# Fitting a helical minibinder to Streptomyces DnaJ

A lone arginine stands out among the aspartates and glutamates of this site on the Streptomyces molecular chaperone DnaJ. Facing it is a 90-residue minibinder. All structures here are computed, and every binding outcome is a prediction drawn from a modelled interface, not a measurement.

Target sequence, possibly a single domain: MELVPGEYEFTCDECNGDGSVQVIRADDNDEAERVWDRCDDCHGEGTMRVDEEEAAEMIEDGGRTPIRTPVS

Starting binder: SKKDLNMLKILKIIVNFLKNIQRKIKFMSMKEVLKNLKKAKKKLKELKKEKKKMKNEDVKILIGQAIRLASRTIRMLLRKRKAIRIAENQ

The predicted pose of the binder on its target:
Amino acid sequence: MELVPGEYEFTCDECNGDGSVQVIRADDNDEAERVWDRCDDCHGEGTMRVDEEEAAEMIEDGGRTPIRTPVS
Amino acid sequence: SKKDLNMLKILKIIVNFLKNIQRKIKFMSMKEVLKNLKKAKKKLKELKKEKKKMKNEDVKILIGQAIRLASRTIRMLLRKRKAIRIAENQ
């Protein structure tokens, strides 16, 4: 797939747009604890901006639709 | 359970594989990048399947952490691929 060069925006699939994800952390006591963490992939924004090569992979491989494109 | 412990072992192997890619990425050739991209995508698909069928919520969260690591690794590989293409076209 050939996409126009530029910035494409997608909803962050890793947090489903929430900006936060649940992670398991263990302290010195070996007990796993569920905590909420800021999504590292979108840095809390809930969306990701990627170039045309990454966008092509997300569309073709992931079946995703961007919410913004460079020619919209 | 025994299935849960087996899954945790598999997750450790996948996480170590992905971290090794991230550590090596600066020095990868195009051939290595393409090979690792295929492998990382395969691991991502497998992790998503395992997450959907996992009943133990703690293990499910750990699979989610591995999925996010795989997704980040794939993005790093795609950026490396582009950088190599640009350097070769100079």
């Amino acid at each position: 797939m050939e996409l126009v060069p530029g910035e494409y925006e997608f909803t962050c699939d890793e947090c489903n747009g929430d900006g936060s994800v649940q992670v398991i952390r263990a302290d010195d006591n070996d007990e796993a604890e569920r905590v909420w963490d800021r999504c590292d992939d979108c840095h809390g924004e809930g969306t990701m901006r990627v170039d045309e090569e990454e966008a092509a992979e997300m569309i073709e491989d992931g079946g995703r639709t961007p919410i913004r494109t460079p020619v919209s | 359970s025994k299935k849960d412990l087996n899954m945790l072992k598999i997750l450790k192997i996948i996480v170590n594989f992905l971290k090794n890619i991230q550590r090596k990425i600066k020095f990868m050739s195009m051939k290595e990048v393409l090979k690792n991209l295929k492998k990382a995508k395969k691991k991502l698909k497998e992790l998503k399947k395992e997450k959907k069928k996992m009943k133990n919520e703690d293990v499910k969260i750990l699979i989610g952490q591995a999925i996010r690591l795989a997704s980040r690794t794939i993005r790093m590989l795609l950026r490396k691929r582009k950088a190599i293409r640009i350097a070769e076209n100079q």

The binder's third helix runs from the target strand Val21 to Ile24, past the target loop carrying Asp40 and Asp41, to the target helix bearing Glu53, Glu54 and Glu57. The binder's second helix adds Lys41 and Lys48.

Each mutant is made from, and compared with, the best design so far, called the template. Residues belong to the binder unless identified as the target's.

## 1. Arg75His/Arg85Glu

Does Arg75His/Arg85Glu leave predicted binding better or worse than the template's? Far worse.

In the template, Arg75 forms a salt bridge with target Asp41 and lies against target Met48 and Glu54, while Arg85 pairs with target Glu53. The mutant cannot be placed reliably. Histidine is short and mostly neutral, and glutamate reverses the charge, so both plausibly suit these acids poorly.

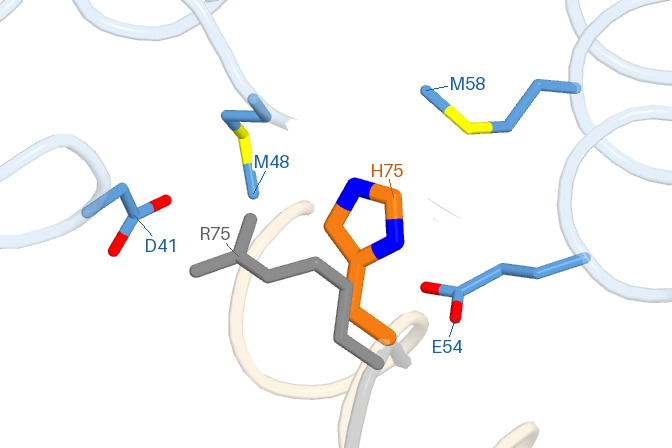
Arg75His near target Asp41, Met48 and Glu54, with the old side chain gray, the new one orange and target residues blue. Each close-up shows one of several predicted models, with close polar atoms joined by dashes; the text follows the consensus of the predictions, so the two can differ.

## 2. Lys80Met/Ile86Leu

Is Lys80Met/Ile86Leu predicted to bind less well than the template? No, about as well.

Neither third-helix position keeps in touch with the target before or after, which probably explains the indifference. The edits are not kept.

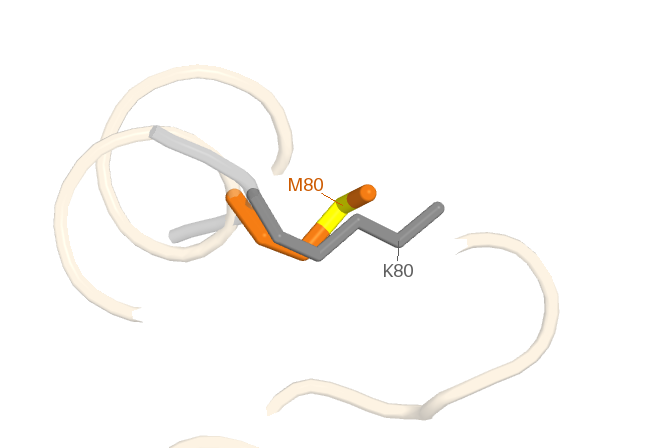
Lys80Met, with no target residue near enough to draw.

## 3. Glu57Arg/Arg68Leu

Would Glu57Arg/Arg68Leu make modelled binding weaker or stronger? Much weaker, most likely.

Binder Glu57 rests against target Arg34, and Arg68 against target Glu14 and Val21. No dependable arrangement emerges for the mutant. Arg57 may repel the target's arginine, and Leu68 removes a positive charge near an acid, but their effects cannot be separated.

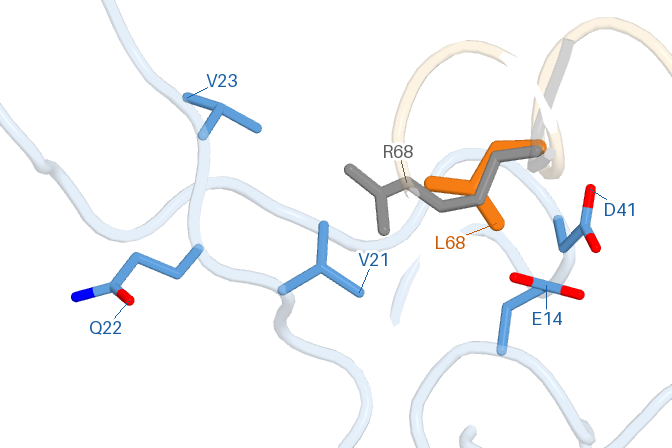
Arg68Leu near target Glu14, Val21 and Gln22.

## 4. Lys45Gln/Gln65Ile

Is Lys45Gln/Gln65Ile favourable or unfavourable for predicted binding? Strongly unfavourable.

Lys45, on the second helix, has no lasting contact. Gln65 touches target Val23 and hydrogen-bonds to the backbone of target Ile24, a bond that an isoleucine side chain cannot make. That loss could matter, though the mutant's placement is too uncertain to tell.

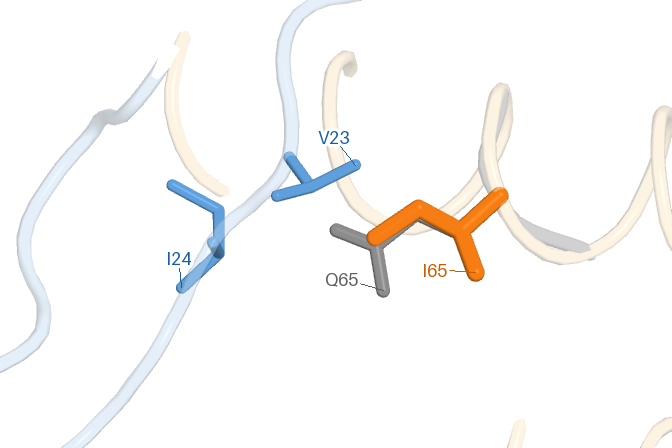
Gln65Ile laid onto the earlier design's pose, beside target Val23 and Ile24.

## 5. Lys48Leu/Glu57Leu

Would you expect Lys48Leu/Glu57Leu to help the binder engage the target? No, it is predicted to hinder engagement.

Leu57 leans on target Arg34 as the glutamate does. Leu48, however, gives up lysine's salt bridge to target Asp13 and finds no replacement. The missing charge pair is a plausible cause, although neither edit is tested alone.

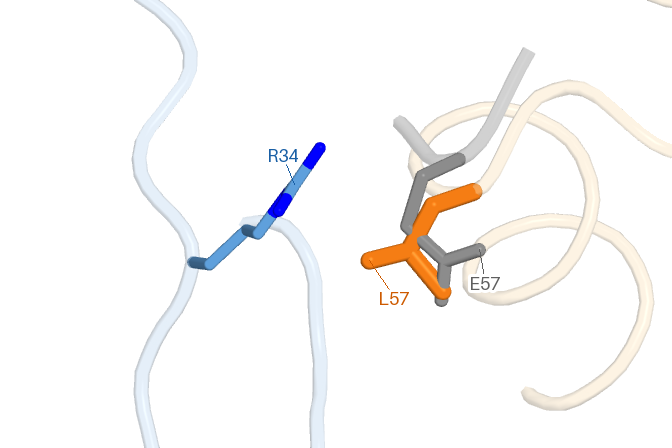
Glu57Leu beside target Arg34.

## 6. Ile67Ser/Leu78Ile

Does Ile67Ser/Leu78Ile make computed binding better or worse? Better.

Leu78 sits against target Glu54 and Glu57, and Ile78 reaches target Glu53 as well. Branching nearer the backbone may fit the carbon stems of these glutamates more snugly. Position 67 only grazes target Glu14 either way. Both edits pass into the new template.

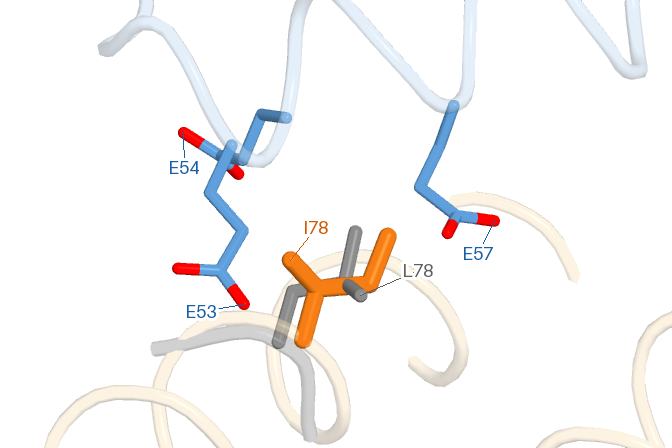
Leu78Ile beside target Glu53, Glu54 and Glu57.

## 7. Leu34Lys/Glu50Met

Is Leu34Lys/Glu50Met expected to bind less well than the template? No, roughly as well.

Both second-helix positions lack steady target contacts, before and after. Elsewhere, Lys82 stops resting on target Glu53, at no evident cost. The template stays.

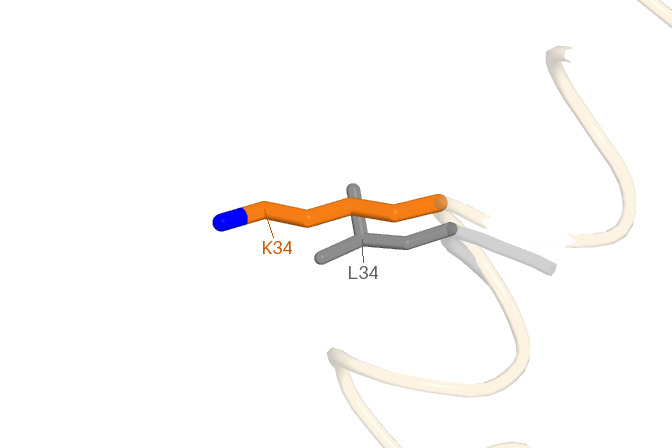
Leu34Lys, with no target residue within drawing range.

## 8. Lys41His/Arg75Tyr

Would Lys41His/Arg75Tyr bind more weakly or more strongly? Far more weakly, by prediction.

The template's Lys41 pairs with target Glu57 and Asp61, and Arg75 pairs with target Asp41 while touching target Met48. The mutant finds no convincing position. Its largely uncharged rings probably cannot stand in for long, positive side chains.

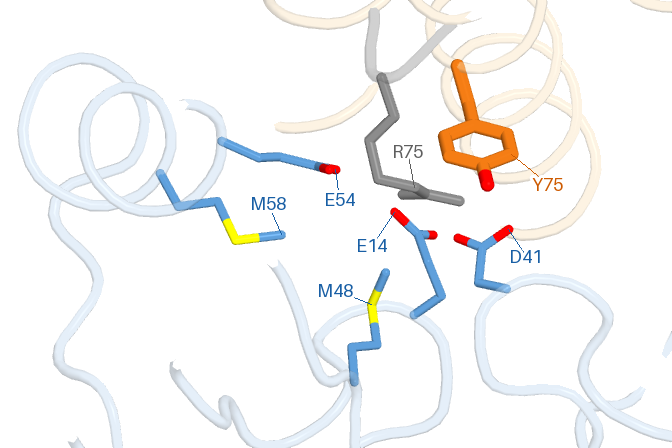
Arg75Tyr near target Asp41, Met48 and Glu54.

## 9. Arg68Lys/Ile78Trp

Is Arg68Lys/Ile78Trp favourable or unfavourable for modelled binding? Very unfavourable.

In this template, Arg68 lies along target Glu14 and Val21 and hydrogen-bonds to the backbone of target Gln22. Lysine keeps the charge but lacks arginine's broad bonding tip, and tryptophan may crowd the target glutamates around Ile78. With no trustworthy complex for the mutant, both ideas remain guesses.

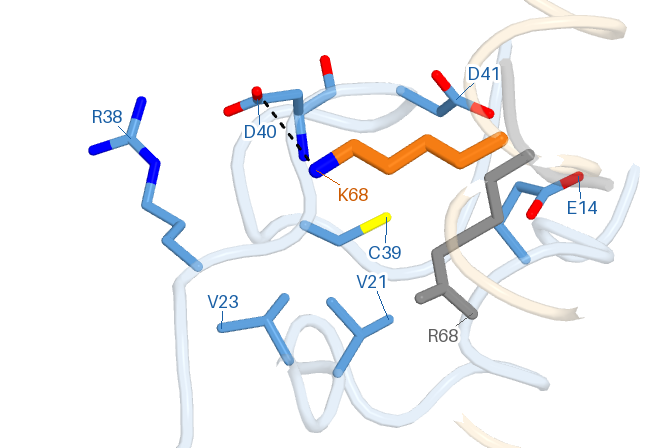
Arg68Lys near target Glu14, Val21 and Asp40.

## 10. Glu57Trp/Arg68Met

Should Glu57Trp/Arg68Met help engagement? No, it is expected to hinder it severely.

Tryptophan puts bulk where Glu57 meets target Arg34, and methionine cannot donate Arg68's hydrogen bond to target Gln22. The mutant's placement is unresolved. Leucine, lysine and methionine at 68 all accompany large losses, suggesting a need for arginine, though each comes with another edit.

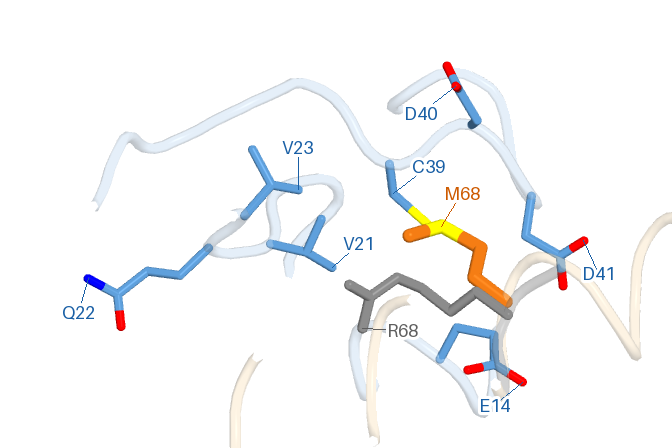
Arg68Met near target Glu14, Val21 and Gln22.

## 11. Glu50Met/Arg72Ile

Does Glu50Met/Arg72Ile leave predicted binding better or worse? Far better.

Arg72's salt bridge to target Asp40 gives way to Ile72 nestling against target Asp40 and Asp41. Arg68 now touches target Asp40 too. Target Glu14 trades its hydrogen bond with Ser71 for one with Ser67 and gains a salt bridge with Lys48.

A compact residue at 72 may let the helix settle against the loop. Position 50 still has no steady contact, but neither edit is isolated, and both enter the new template.

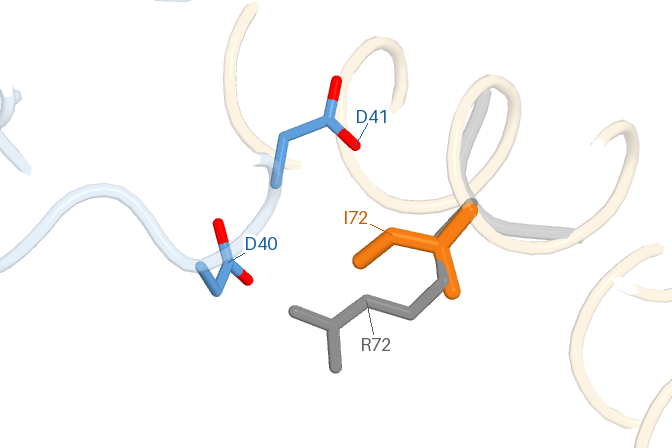
Arg72Ile beside target Asp40 and Asp41.

## 12. Ser71Arg/Arg75Lys

Is Ser71Arg/Arg75Lys computed to bind less well than the template? Yes, far less well.

In the template, Ser71 hydrogen-bonds to target Asp41, and Arg75 grips that residue's backbone and charged tip. Arg71 instead turns to target Asp13 and Glu14, while Lys75 retains only target Met48. Lys48 and Ser67 lose their bonds to target Glu14, and binder Glu57 leaves target Arg34. Extra positive charge apparently cannot repay these losses.

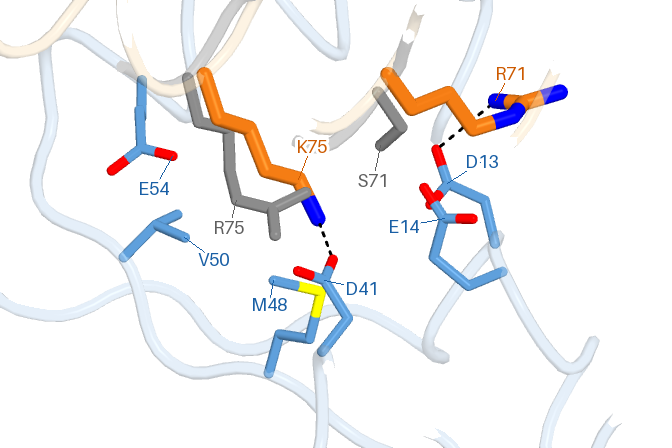
Ser71Arg/Arg75Lys near target Asp13, Glu14, Asp41 and Met48.

## 13. Ile78Glu/Arg81Gln

Would Ile78Glu/Arg81Gln make predicted binding weaker or stronger? Much weaker, most likely.

Ile78 lies among target Glu53, Glu54 and Glu57, and Arg81 pairs with target Glu53 and Glu57. The mutant has no reliable bound arrangement. Adding an acid while removing a neighbouring positive charge probably makes this patch repulsive.

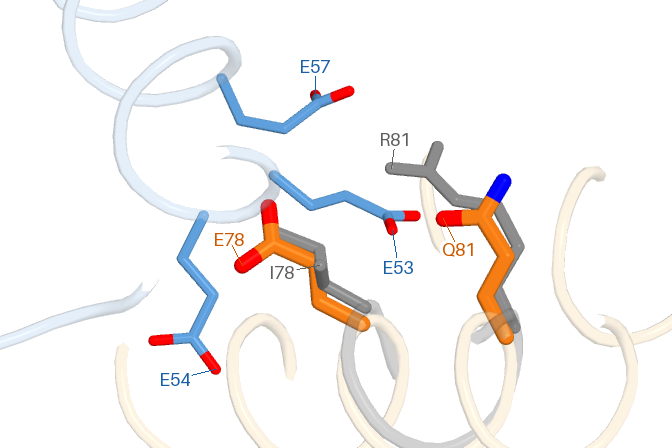
Ile78Glu/Arg81Gln laid onto the earlier design's pose, beside target Glu53, Glu54 and Glu57.

## 14. Ser67Ile/Ile72Arg

Is Ser67Ile/Ile72Arg favourable or unfavourable for computed binding? Heavily unfavourable.

Both positions revert to their starting residues. Arg72 forms salt bridges with target Asp40 and Asp41, while Arg68 leaves target Asp40 for the backbone of target Gln22. Target Glu14 loses its bonds with positions 48 and 67 and returns to Ser71. This largely undoes the rearrangement in mutant 11, suggesting that the helix's seating outweighs salt bridges at 72.

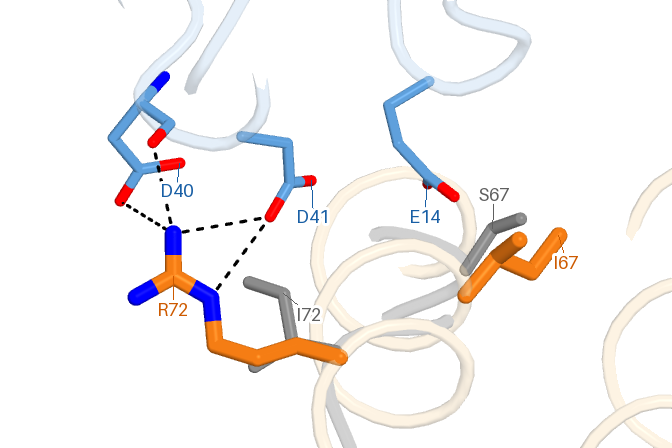
Ser67Ile/Ile72Arg near target Glu14, Asp40 and Asp41.

## 15. Gln65Met/Ser71Lys

Would you expect Gln65Met/Ser71Lys to aid engagement? No, the prediction is a large setback.

Met65 touches target Val23 and Ile24 but lacks glutamine's backbone hydrogen bond. Lys71 swaps serine's bond to target Asp41 for salt bridges with target Asp13 and Glu14. Although Arg75 gains contact with target Glu54, Ile72 loses target Asp41, and Lys48 and Ser67 lose their bonds to target Glu14. As in mutant 12, a long positive residue at 71 seems to compete with its neighbours.

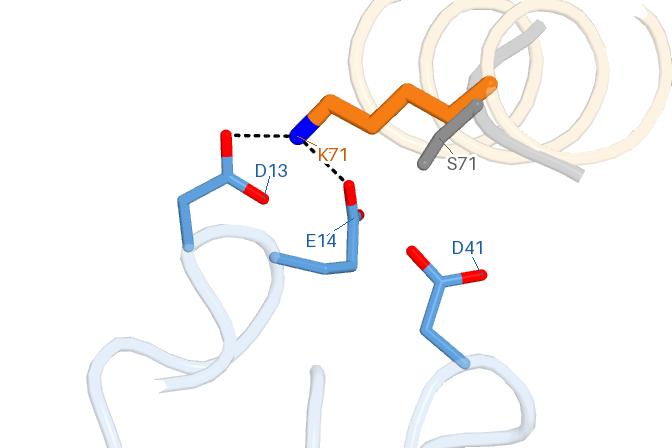
Ser71Lys near target Asp13, Glu14 and Asp41.

## 16. Lys45Arg/Lys82Ile

Is Lys45Arg/Lys82Ile predicted to bind less well than the template? Yes, by a wide margin.

Lys45 only brushes target Asp61, and arginine preserves its charge. Lys82 pairs with target Asp51 and rests on target Glu53. Isoleucine cannot form that salt bridge, a possible explanation, but the mutant's position is too uncertain to check.

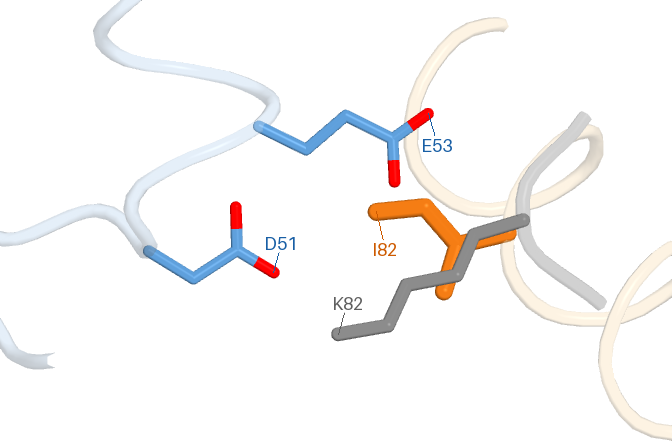
Lys82Ile beside target Asp51 and Glu53.

## 17. Lys48Asn/Ser67Asn

Would Lys48Asn/Ser67Asn make modelled binding weaker or stronger? Weaker, most likely.

Lys48 and Ser67 hold target Glu14 by a salt bridge and a hydrogen bond, respectively. Asn48 has no stable partner, and Asn67 merely skims that glutamate. Polarity alone seems insufficient without suitable reach and geometry.

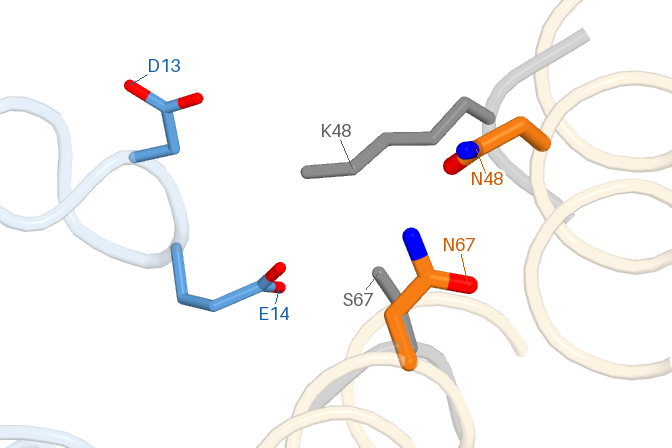
Lys48Asn/Ser67Asn near target Asp13 and Glu14.

## 18. Ser67His/Ile78Lys

Is Ser67His/Ile78Lys favourable or unfavourable for predicted binding? Unfavourable.

His67 preserves the hydrogen bond to target Glu14. Lys78 gains a salt bridge with target Glu57 but gives up isoleucine's contact with target Glu53 and Glu54. Lys41 also loses target Asp61, and Lys48 its pairing with target Glu14. The new charge pair appears to be worth less than what is lost.

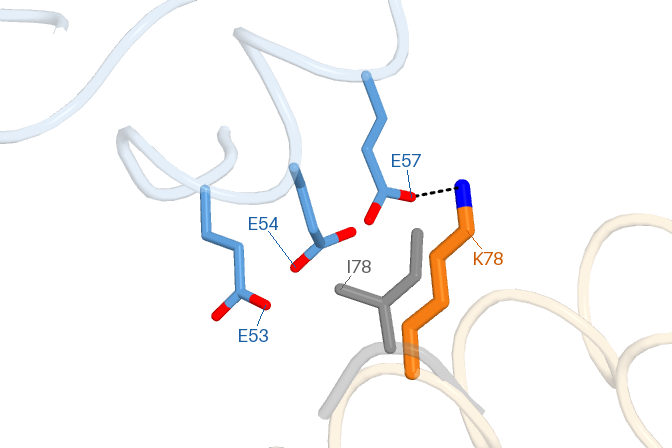
Ile78Lys beside target Glu53, Glu54 and Glu57.

## 19. Lys41Tyr/Lys45Thr

Should Lys41Tyr/Lys45Thr help the binder engage? No, it is expected to hinder engagement.

Tyr41 still lies against target Asp61 but lacks lysine's salt bridges to target Glu57 and Asp61. Thr45 loses Lys45's faint contact with target Asp61. Less positive charge facing this acidic helix is a likely reason.

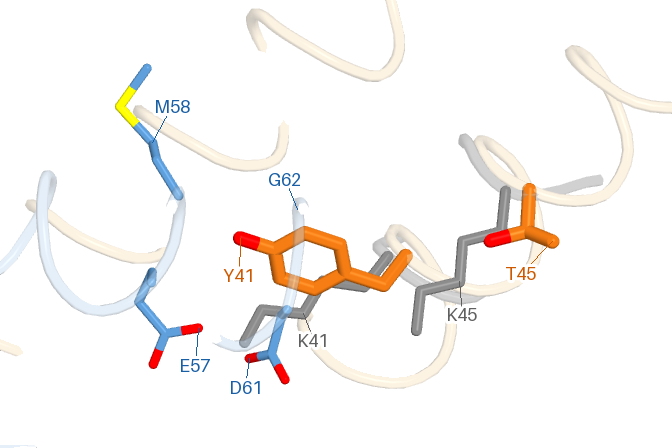
Lys41Tyr/Lys45Thr near target Glu57 and Asp61.

## The resulting design

Mutant 11 is the best overall, predicted to bind far better than the start. It carries Glu50Met/Ile67Ser/Arg72Ile/Leu78Ile.

Final binder: SKKDLNMLKILKIIVNFLKNIQRKIKFMSMKEVLKNLKKAKKKLKELKKMKKKMKNEDVKILIGQASRLASITIRMLIRKRKAIRIAENQ

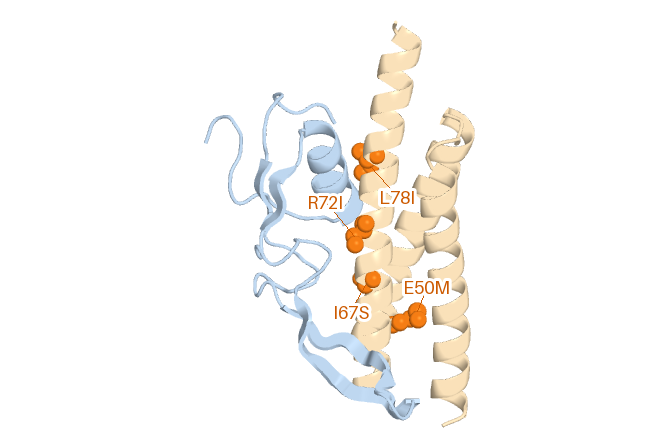
The final complex, with the target pale blue, the binder pale orange and side chains that differ from the start as orange spheres.

## What this target wants

Because the edits come in pairs, preferences at single positions are inferences. The predictions favour positive side chains at particular places: Lys41 facing target Glu57 and Asp61, Lys48 facing target Glu14, and Arg68 and Arg75 at target Asp40 and Asp41. Arg79, Arg81, Lys82 and Arg85 meet the target's acids from Asp51 to Glu57.

Along the target strand, the modelled interface uses nonpolar Ile61 and Leu62, with Gln65 bonding to the backbone and Asp58 pairing with the nearby target Arg34. The predictions also favour small polar serines at 67 and 71, and compact isoleucines at 72 and 78, even though these face acids.

They argue against replacing Arg68 or Arg75, even with lysine, and against nonpolar residues at 65 or 82, added acids at 78 or 85, and great bulk at 78. They also discourage long positive side chains at 71, 72 or 78, where a salt bridge comes with the loss of neighbouring contacts.